# Varying a minibinder against 7,8-dihydroneopterin aldolase

The target is 7,8-dihydroneopterin aldolase from Sphingobacterium.

Target sequence: MGSITQEVALQKVRFFSPIGYYKEERILGNEFFVDVVVRFPFGNANTEDLSNTINYGELYNLVYEVMKKERRLLESAAEEILSKIQNRYPFVDEARVSVHKTTPPFGHDHVQARVSLCYHR

Starting binder: MSVSEEYKEEARRRAEELVEELGEEYGLDLDVEVEFEGLIVKFIFEVEKDGDELILSHKGKAPAEISERYLQQIRQNILQLIEAFQKMRQ

Backbone model:
């Protein structure tokens, strides 16, 4: 681990997901945007560039697999995304996941539908 | 210390050439912004089509020179962004 780290981020990843406290929400689905940021040590001298980095398509698939599951709590989805990142990329020093719901339940705007979770090694 | 202005100009030009080439090849509106802070370079790629959008960024130490290997890495990052974007839109 040097003083230089790499950072990879996917932002504004859109999903229409069956996540919501009320069953009607899960049946109808809600729109979400996910931001993912991961930080990890720079370089590995024995491989080509891509083998030392996080594949963005793979990162997207990790998020997609979590976001497609029916569940009540947005926090649960964010926690699972972080867990999958940690398990798949044990070399990651820090990860942050933000999940933002753009359609409040039953038309109420004051319901907070954003979760941001972070882990550090 | 920081990278030279010539380095910055070349990095931007090469990245813009890549997104233009790949955007045309895949029929997508691709754009890139390159930011420098000292010896740290950040590439911010954005893809758009039909009101959909996705952003990918990569931040790391600027290599001493902009080699063909480095440019191939950037190209692969753009291709991975395109792949993710197309999956998101299905």
């Amino acid at each position: 681990m040097g003083s230089i780290t790499q950072e990879v981020a996917l932002q504004k990843v859109r999903f229409f997901s069956p996540i919501g406290y009320y069953k009607e929400e899960r049946i109808l689905g809600n729109e979400f945007f996910v931001d993912v940021v991961v930080r990890f040590p720079f370089g590995n001298a024995n491989t080509e560039d891509l083998s030392n980095t996080i594949n963005y398509g793979e990162l997207y698939n990790l998020v997609y697999e979590v976001m497609k599951k029916e569940r009540r709590l947005l926090e649960s989805a964010a926690e699972e995304i972080l867990s999958k990142i940690q398990n798949r990329y044990p070399f990651v020093d820090e990860a942050r996941v933000s999940v933002h719901k753009t359609t409040p339940p039953f038309g109420h705007d004051h319901v907070q539908a954003r979760v941001s979770l972070c882990y550090h090694r | 210390m920081s990278v030279s202005e010539e380095y910055k100009e070349e990095a931007r030009r090469r990245a813009e050439e890549l997104v233009e080439e790949l955007g045309e090849e895949y029929g997508l509106d691709l754009d890139v912004e390159v930011e420098f802070e000292g010896l740290i370079v950040k590439f911010i790629f954005e893809v758009e089509k039909d009101g959909d959008e996705l952003i990918l960024s990569h931040k790391g130490k600027a290599p001493a020179e902009i080699s063909e290997r480095y440019l191939q890495q950037i190209r692969q990052n753009i291709l991975q962004l395109i792949e993710a974007f197309q999956k998101m839109r299905q």

Every structure and every effect on binding described here is a computed prediction, not a measurement.

## Step 1

Q: Arg69, in the binder's second helix, forms a salt bridge with target Glu48. After Arg69→His, how well does the binder bind?

A: About as well as before, the prediction says, so the start remains the working design. Histidine hardly reaches Glu48, which suggests that this bridge contributes little.

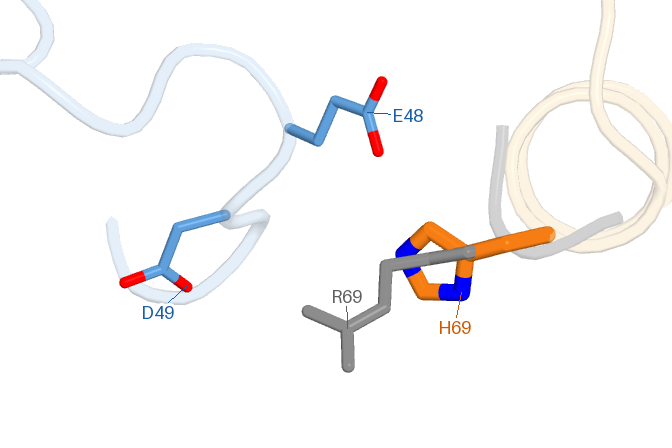
Arg69→His near target Glu48 and Asp49, with the old side chain gray, the new one orange and target residues blue. Only one of the repeated predictions is pictured each time, with dashes for its possible hydrogen bonds; some don't hold up in repeat predictions, and the text doesn't count them.

## Step 2

Q: In the binder's third strand, Leu56 rests against target Leu10 and Tyr56, while Ser57 pairs its backbone with target Ala9. Does Leu56→Phe/Ser57→Ile raise, lower or preserve binding?

A: It raises predicted binding, and both changes are carried forward. Phe56 keeps the same partners, while Ile57 retains the pairing and adds packing against target Ala9 and Gln11. Isoleucine's branched, nonpolar side chain suits a strand and may help, though neither change is tested alone.

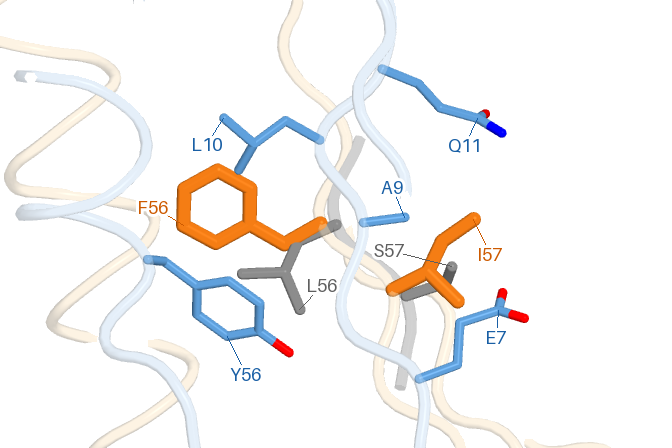
Leu56→Phe/Ser57→Ile with target Ala9, Leu10, Gln11 and Tyr56.

## Step 3

Q: Binder Ile57 now covers target Ala9 and Gln11. Should Ile57→Lys be considered a downgrade?

A: Yes, a predicted downgrade, so isoleucine stays. Lysine keeps the backbone pairing and hydrogen-bonds to Gln11, but stops packing against Ala9. Nonpolar cover seems worth more here than an added polar bond.

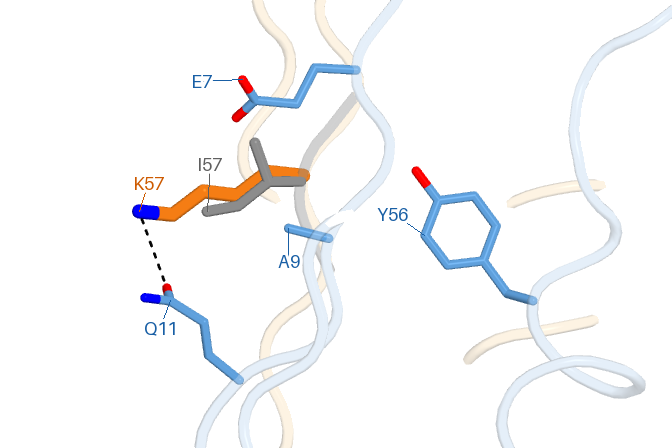
Ile57→Lys beside target Ala9 and Gln11.

## Step 4

Q: On the same binder strand, Leu54 touches target Val13, and Phe56 touches target Leu10 and Tyr56. Does Leu54→Phe/Phe56→Pro do anything to binding?

A: Yes, it greatly weakens predicted binding and is dropped. The variant cannot be placed reliably on the target, so its contacts are unknown. Proline is the likelier culprit, since it lacks a backbone amide hydrogen and tends to disrupt strands.

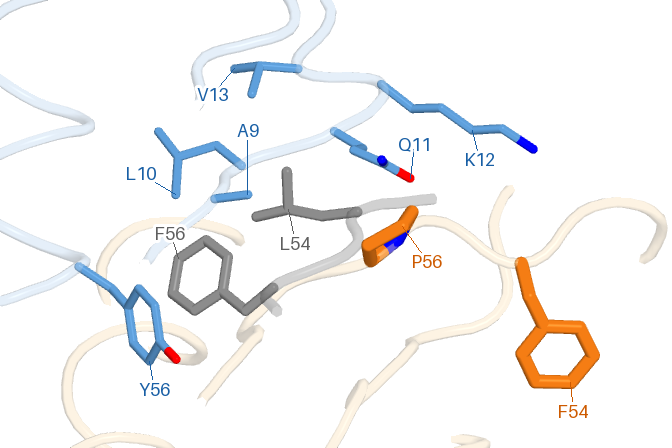
Leu54→Phe/Phe56→Pro, laid onto the working design's pose, near target Leu10, Val13 and Tyr56.

## Step 5

Q: Further along the strand, Lys59 pairs its backbone with target Glu7, and Lys61 leans on target Phe42. How well does the binder bind after Lys59→Asn/Lys61→Trp?

A: It is predicted to bind far less well, so both lysines stay. Asn59 keeps the pairing and adds hydrogen bonds with target Gln6 and Glu7, while Trp61 meets target Ile4 and Phe42. These contacts do not explain the loss.

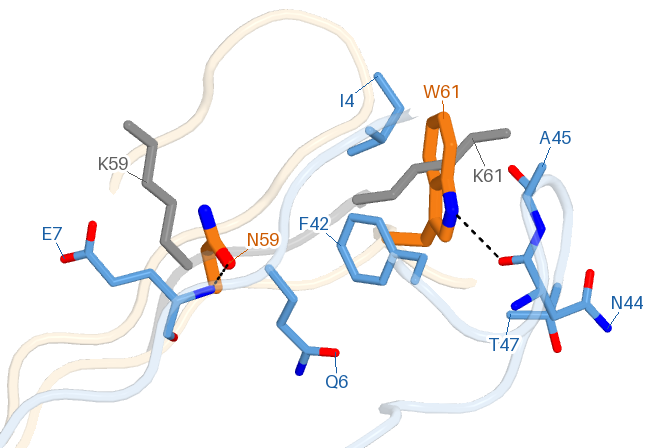
Lys59→Asn/Lys61→Trp with target Ile4, Gln6, Glu7 and Phe42.

## Step 6

Q: Binder Ile55 pairs its backbone with target Gln11 and touches both it and target Lys12. Ala84, in the second helix, meets target Tyr60. Is binding raised, lowered or preserved by Ile55→Pro/Ala84→Arg?

A: Computed binding is lowered sharply, and neither change is kept. No dependable bound arrangement emerges. Proline probably interrupts the strand pairing, and the long, charged arginine may also crowd the interface.

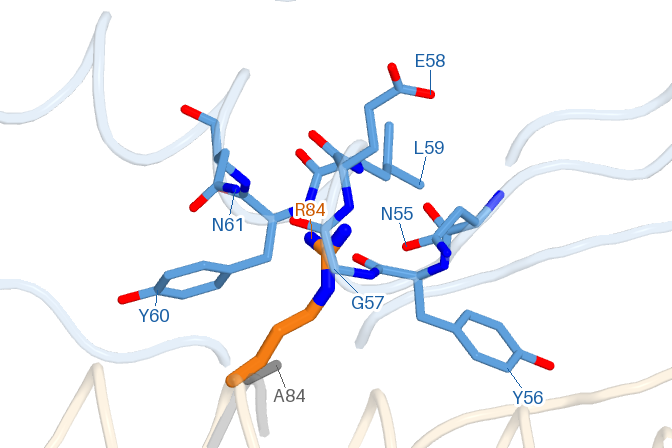
Ala84→Arg, superimposed on the working design's pose, near target Tyr56, Gly57 and Tyr60.

## Step 7

Q: Binder Phe56 lies against target Leu10 and Tyr56, while nearby His58 only grazes the target, including its Gln6 and Leu50. Is Phe56→Ile/His58→Ile a downgrade?

A: Yes, a large one in the prediction, and it is set aside. Ile56 keeps the same partners and Ile58 meets target Tyr56. The binder's helix contacts shift, however: Gln80 leaves target Tyr56 for Asn55, and Leu81 and Phe85 replace Lys87 against target Tyr60. That rearrangement may be costly.

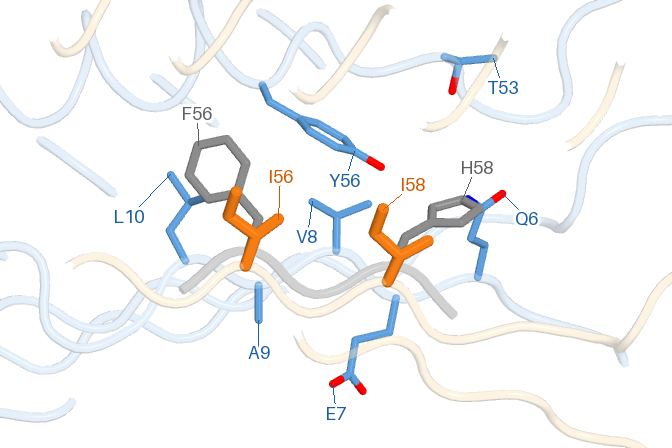
Phe56→Ile/His58→Ile among target Gln6, Val8, Leu10 and Tyr56.

## Step 8

Q: Met88, near the end of the binder's second helix, touches target Val13, Arg14 and Tyr60. Does Met88→Ile affect binding at all?

A: Yes, modelled binding is much weaker, so methionine stays. Ile88 meets target Tyr60 and Tyr64 but loses Val13 and Arg14, and binder Gln80 and Lys87 also give up contacts. The shorter, branched side chain apparently cannot reach the target's strand.

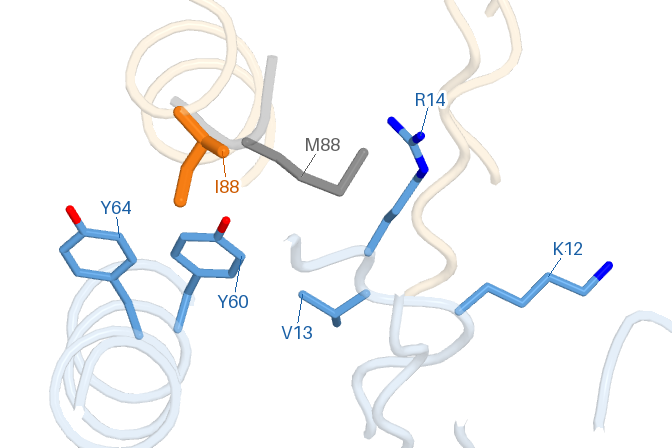
Met88→Ile with target Val13, Arg14, Tyr60 and Tyr64.

## Step 9

Q: Asp52, in the binder's third strand, forms a salt bridge with target Arg14. Binder Lys87 touches target Tyr60 and Tyr64 and hydrogen-bonds to target Asn61. How does binding fare after Asp52→Ile/Lys87→Ile?

A: It is expected to be far poorer, and the pair is discarded. Ile52 scarcely contacts Arg14, and Ile87 retains only Tyr60. Lost polar bonds and shorter reach could both matter, but this step cannot divide the blame.

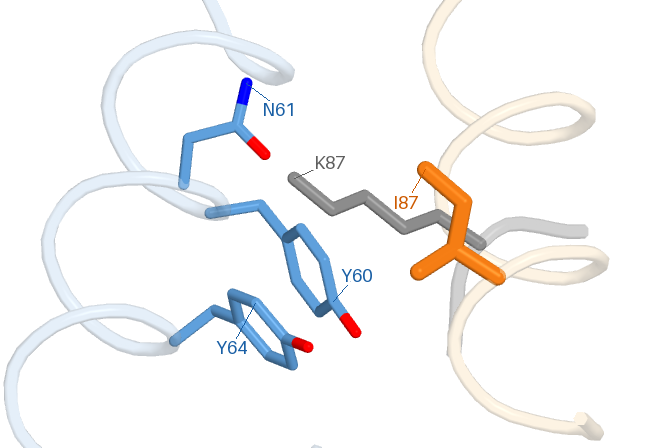
Lys87→Ile beside target Tyr60, Asn61 and Tyr64.

## Step 10

Q: Binder Phe56 contacts target Leu10 and Tyr56, and Ile57 covers target Ala9 and Gln11. Does Phe56→Met/Ile57→Asn raise, lower or preserve binding?

A: It lowers predicted binding, so the working design stands. Met56 keeps the same partners, while Asn57 still touches Ala9 but trades packing against Gln11 for a hydrogen bond. As in step 3, a polar residue may suit position 57 less well, although methionine could contribute.

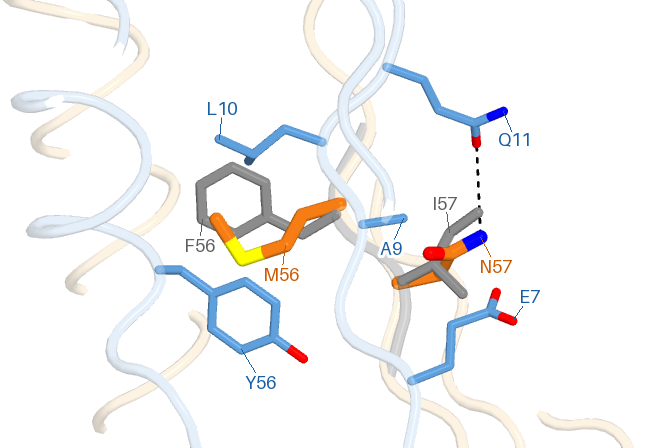
Phe56→Met/Ile57→Asn with target Ala9, Leu10, Gln11 and Tyr56.

## Step 11

Q: Binder Leu54 sits against target Val13, and Ile57 against target Ala9 and Gln11. Should Leu54→Gln/Ile57→Tyr count as a downgrade?

A: Yes, a severe predicted downgrade, and it is not kept. Gln54 still touches Val13 and Tyr57 adds contacts with target Glu7, but binder Glu53 stops packing against target Lys12. A polar amide beside nonpolar valine may be unfavorable, as may tyrosine's bulk.

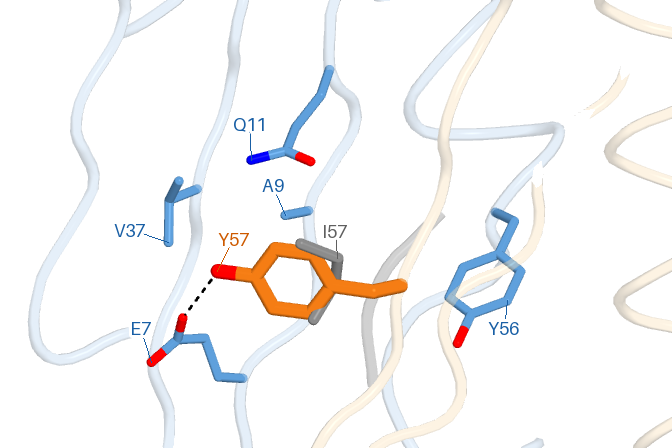
Ile57→Tyr near target Glu7, Ala9 and Gln11.

## Step 12

Q: The binder's small Ala84 touches only target Tyr60. Does Ala84→Ile do anything to binding?

A: Yes, it strengthens predicted binding and joins the working design. Ile84 spans target Tyr56 and Tyr60, and binder Ile40 now meets target Ile4. The larger nonpolar side chain probably fills space beside the two rings, outweighing the contacts that binder Gln80 loses with Tyr56.

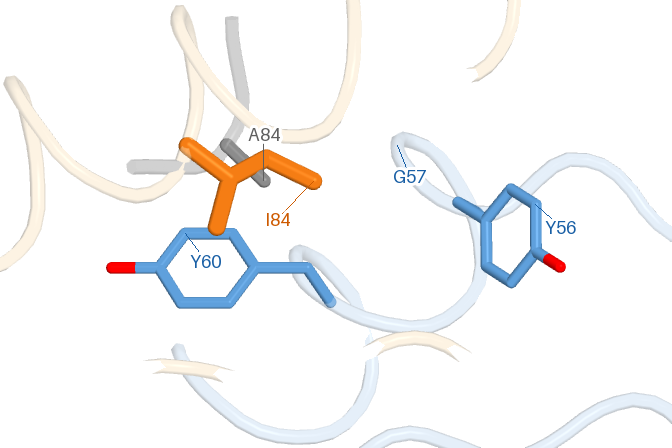
Ala84→Ile with target Tyr56, Gly57 and Tyr60.

## Step 13

Q: Binder Glu53 forms a salt bridge with target Lys12, and its neighbor Leu54 touches target Val13. After Glu53→Arg/Leu54→Phe, how well does the binder bind?

A: Much less well, by prediction, and both changes are dropped. Arg53 puts a positive charge next to Lys12, plausibly turning attraction into repulsion. Phe54 reaches target Leu10 as well as Val13, but its own effect cannot be separated.

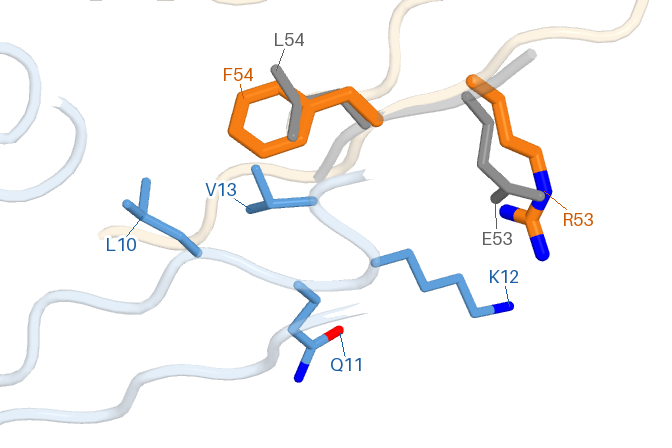
Glu53→Arg/Leu54→Phe beside target Leu10, Lys12 and Val13.

## Step 14

Q: Binder Lys61 now lies against target Ile4 and Phe42. Does Lys61→Tyr raise, lower or preserve binding?

A: It lowers computed binding, so lysine stays. Tyrosine touches the same residues, leaving no clear cause. Together with step 5, this hints that aromatic bulk fits poorly here.

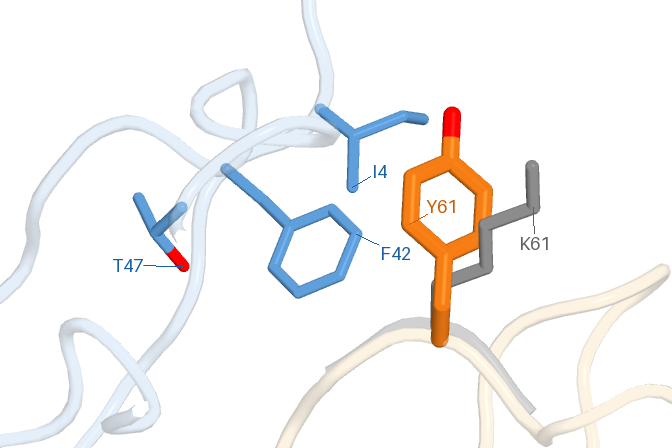
Lys61→Tyr near target Ile4 and Phe42.

## Step 15

Q: Binder Phe56 touches target Leu10 and Tyr56, and Asn77 meets that same tyrosine from the second helix. Is Phe56→Leu/Asn77→Leu a downgrade?

A: No, a predicted upgrade, and both changes are carried forward, returning position 56 to its starting residue. The leucines keep the same partners, while binder His58 and Gln80 gain hydrogen bonds with target Tyr56. A snugger, less polar setting for its ring may explain the pair's gain.

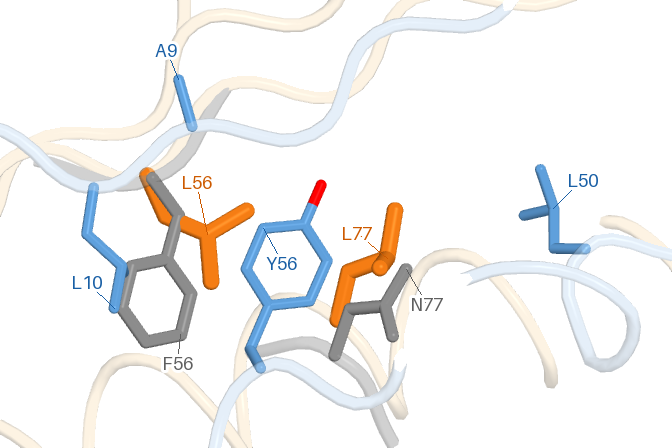
Phe56→Leu/Asn77→Leu with target Leu10, Leu50 and Tyr56.

## Step 16

Q: Binder Asp52 still forms its salt bridge with target Arg14. Does Asp52→Tyr make any difference?

A: Not really, it is predicted to be neutral, and aspartate stays. Tyrosine lies against Arg14, so packing may compensate for the lost bridge, something isoleucine hardly offers in step 9.

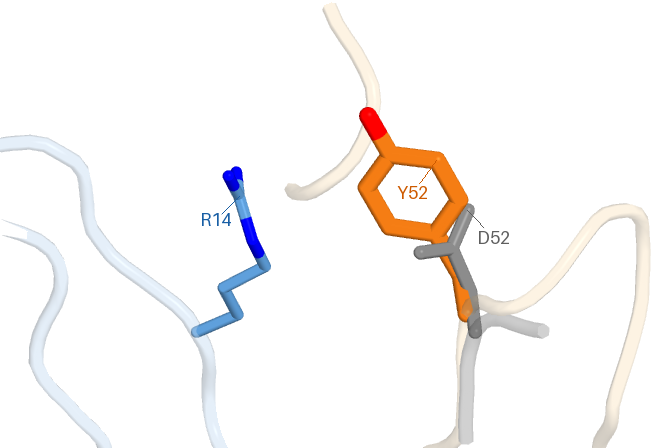
Asp52→Tyr beside target Arg14.

## Step 17

Q: Binder Asp52 and Met88 both contact target Arg14, and Met88 also touches target Val13. How well does the binder bind after Asp52→Tyr/Met88→Phe?

A: Less well, according to the prediction, so neither change is kept. Both rings keep their predecessors' partners. Since Asp52→Tyr alone is neutral, Phe88 is the likely cause, perhaps because a rigid ring fits less closely than flexible methionine.

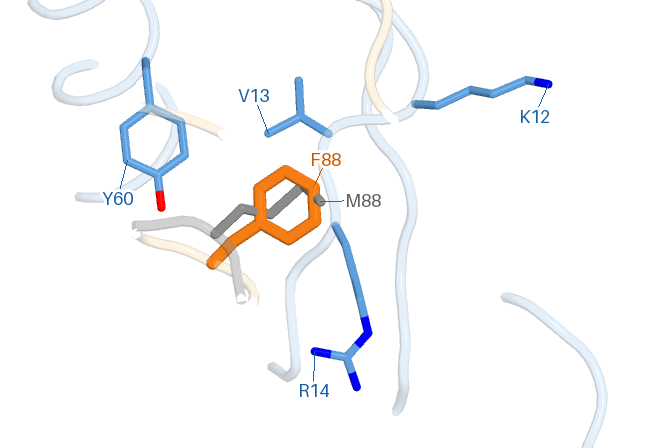
Met88→Phe with target Val13, Arg14 and Tyr60.

## Step 18

Q: Binder Lys59 pairs its backbone with target Glu7 and rests against it. Does Lys59→Arg raise, lower or preserve binding?

A: It preserves predicted binding, and lysine stays. Arginine keeps the charge and those contacts, and its extra hydrogen bond to the backbone of target Thr5 seems to add little.

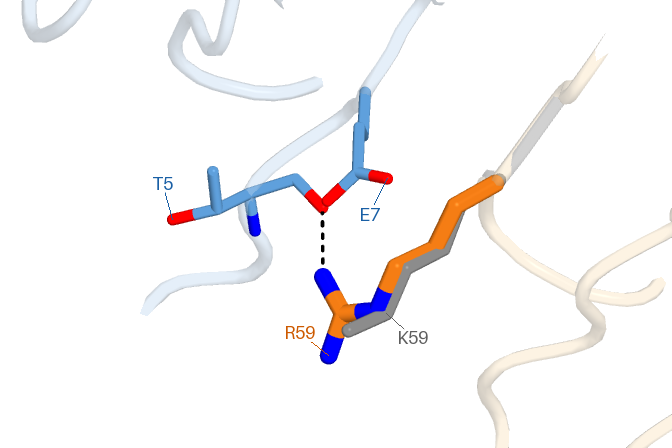
Lys59→Arg near target Thr5 and Glu7.

## Step 19

Q: Binder His58 touches target Leu50 and hydrogen-bonds to target Tyr56, which binder Leu77 also contacts. Should His58→Tyr/Leu77→Val be considered a downgrade?

A: No, essentially a lateral move in the prediction, and the working design stands. Tyr58 hydrogen-bonds to target Gln6 and meets target Leu50 and Thr53, while the shorter Val77 only brushes Leu50 and Tyr56. A gain and a loss may cancel.

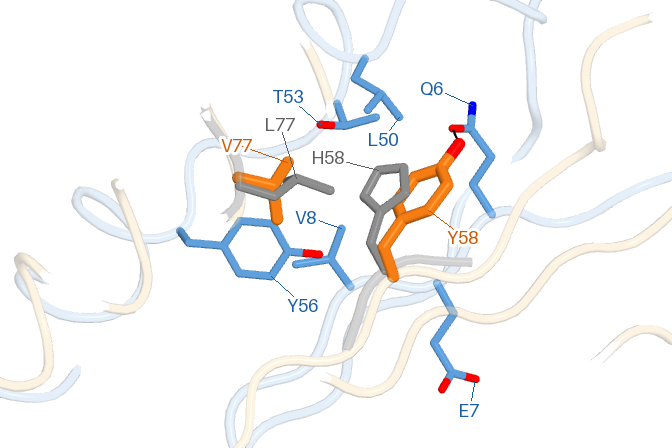
His58→Tyr/Leu77→Val among target Gln6, Leu50, Thr53 and Tyr56.

## What this target wants from a binder

The best design comes from step 15. It differs from the start by Ser57→Ile/Asn77→Leu/Ala84→Ile and is predicted to bind far better, with a confidently modelled interface.

Final binder: MSVSEEYKEEARRRAEELVEELGEEYGLDLDVEVEFEGLIVKFIFEVEKDGDELILIHKGKAPAEISERYLQQIRQLILQLIEIFQKMRQ

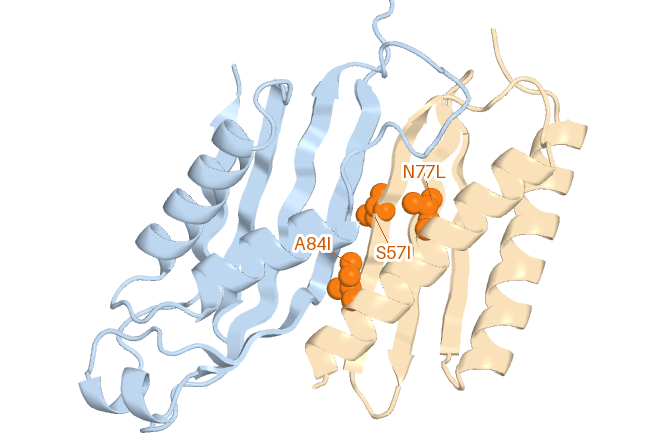
The final complex, with the target pale blue, the binder pale orange and side chains that differ from the start as orange spheres.

The predictions favor an unbroken binder strand whose positions 55, 57 and 59 pair with the backbone of target Gln11, Ala9 and Glu7. Along it, they favor leucine at 54 and 56 against target Val13 and Leu10, isoleucine at 57, and an acidic residue at 53 facing target Lys12.

On the binder's helix, they favor nonpolar side chains of moderate size, with Leu77 against target Tyr56 and Ile84 spanning target Tyr56 and Tyr60. Position 88 does best with long, flexible methionine, which reaches target Val13 and Arg14. There is some freedom elsewhere, as binder Tyr52, Arg59 and His69 are each tolerated.

The predictions argue against lysine at binder position 57, tyrosine at 61, and branched or aromatic residues at 88. Proline in the pairing strand, positive charge at 53 and a polar residue at 54 also look worth avoiding, though that evidence comes only from paired changes.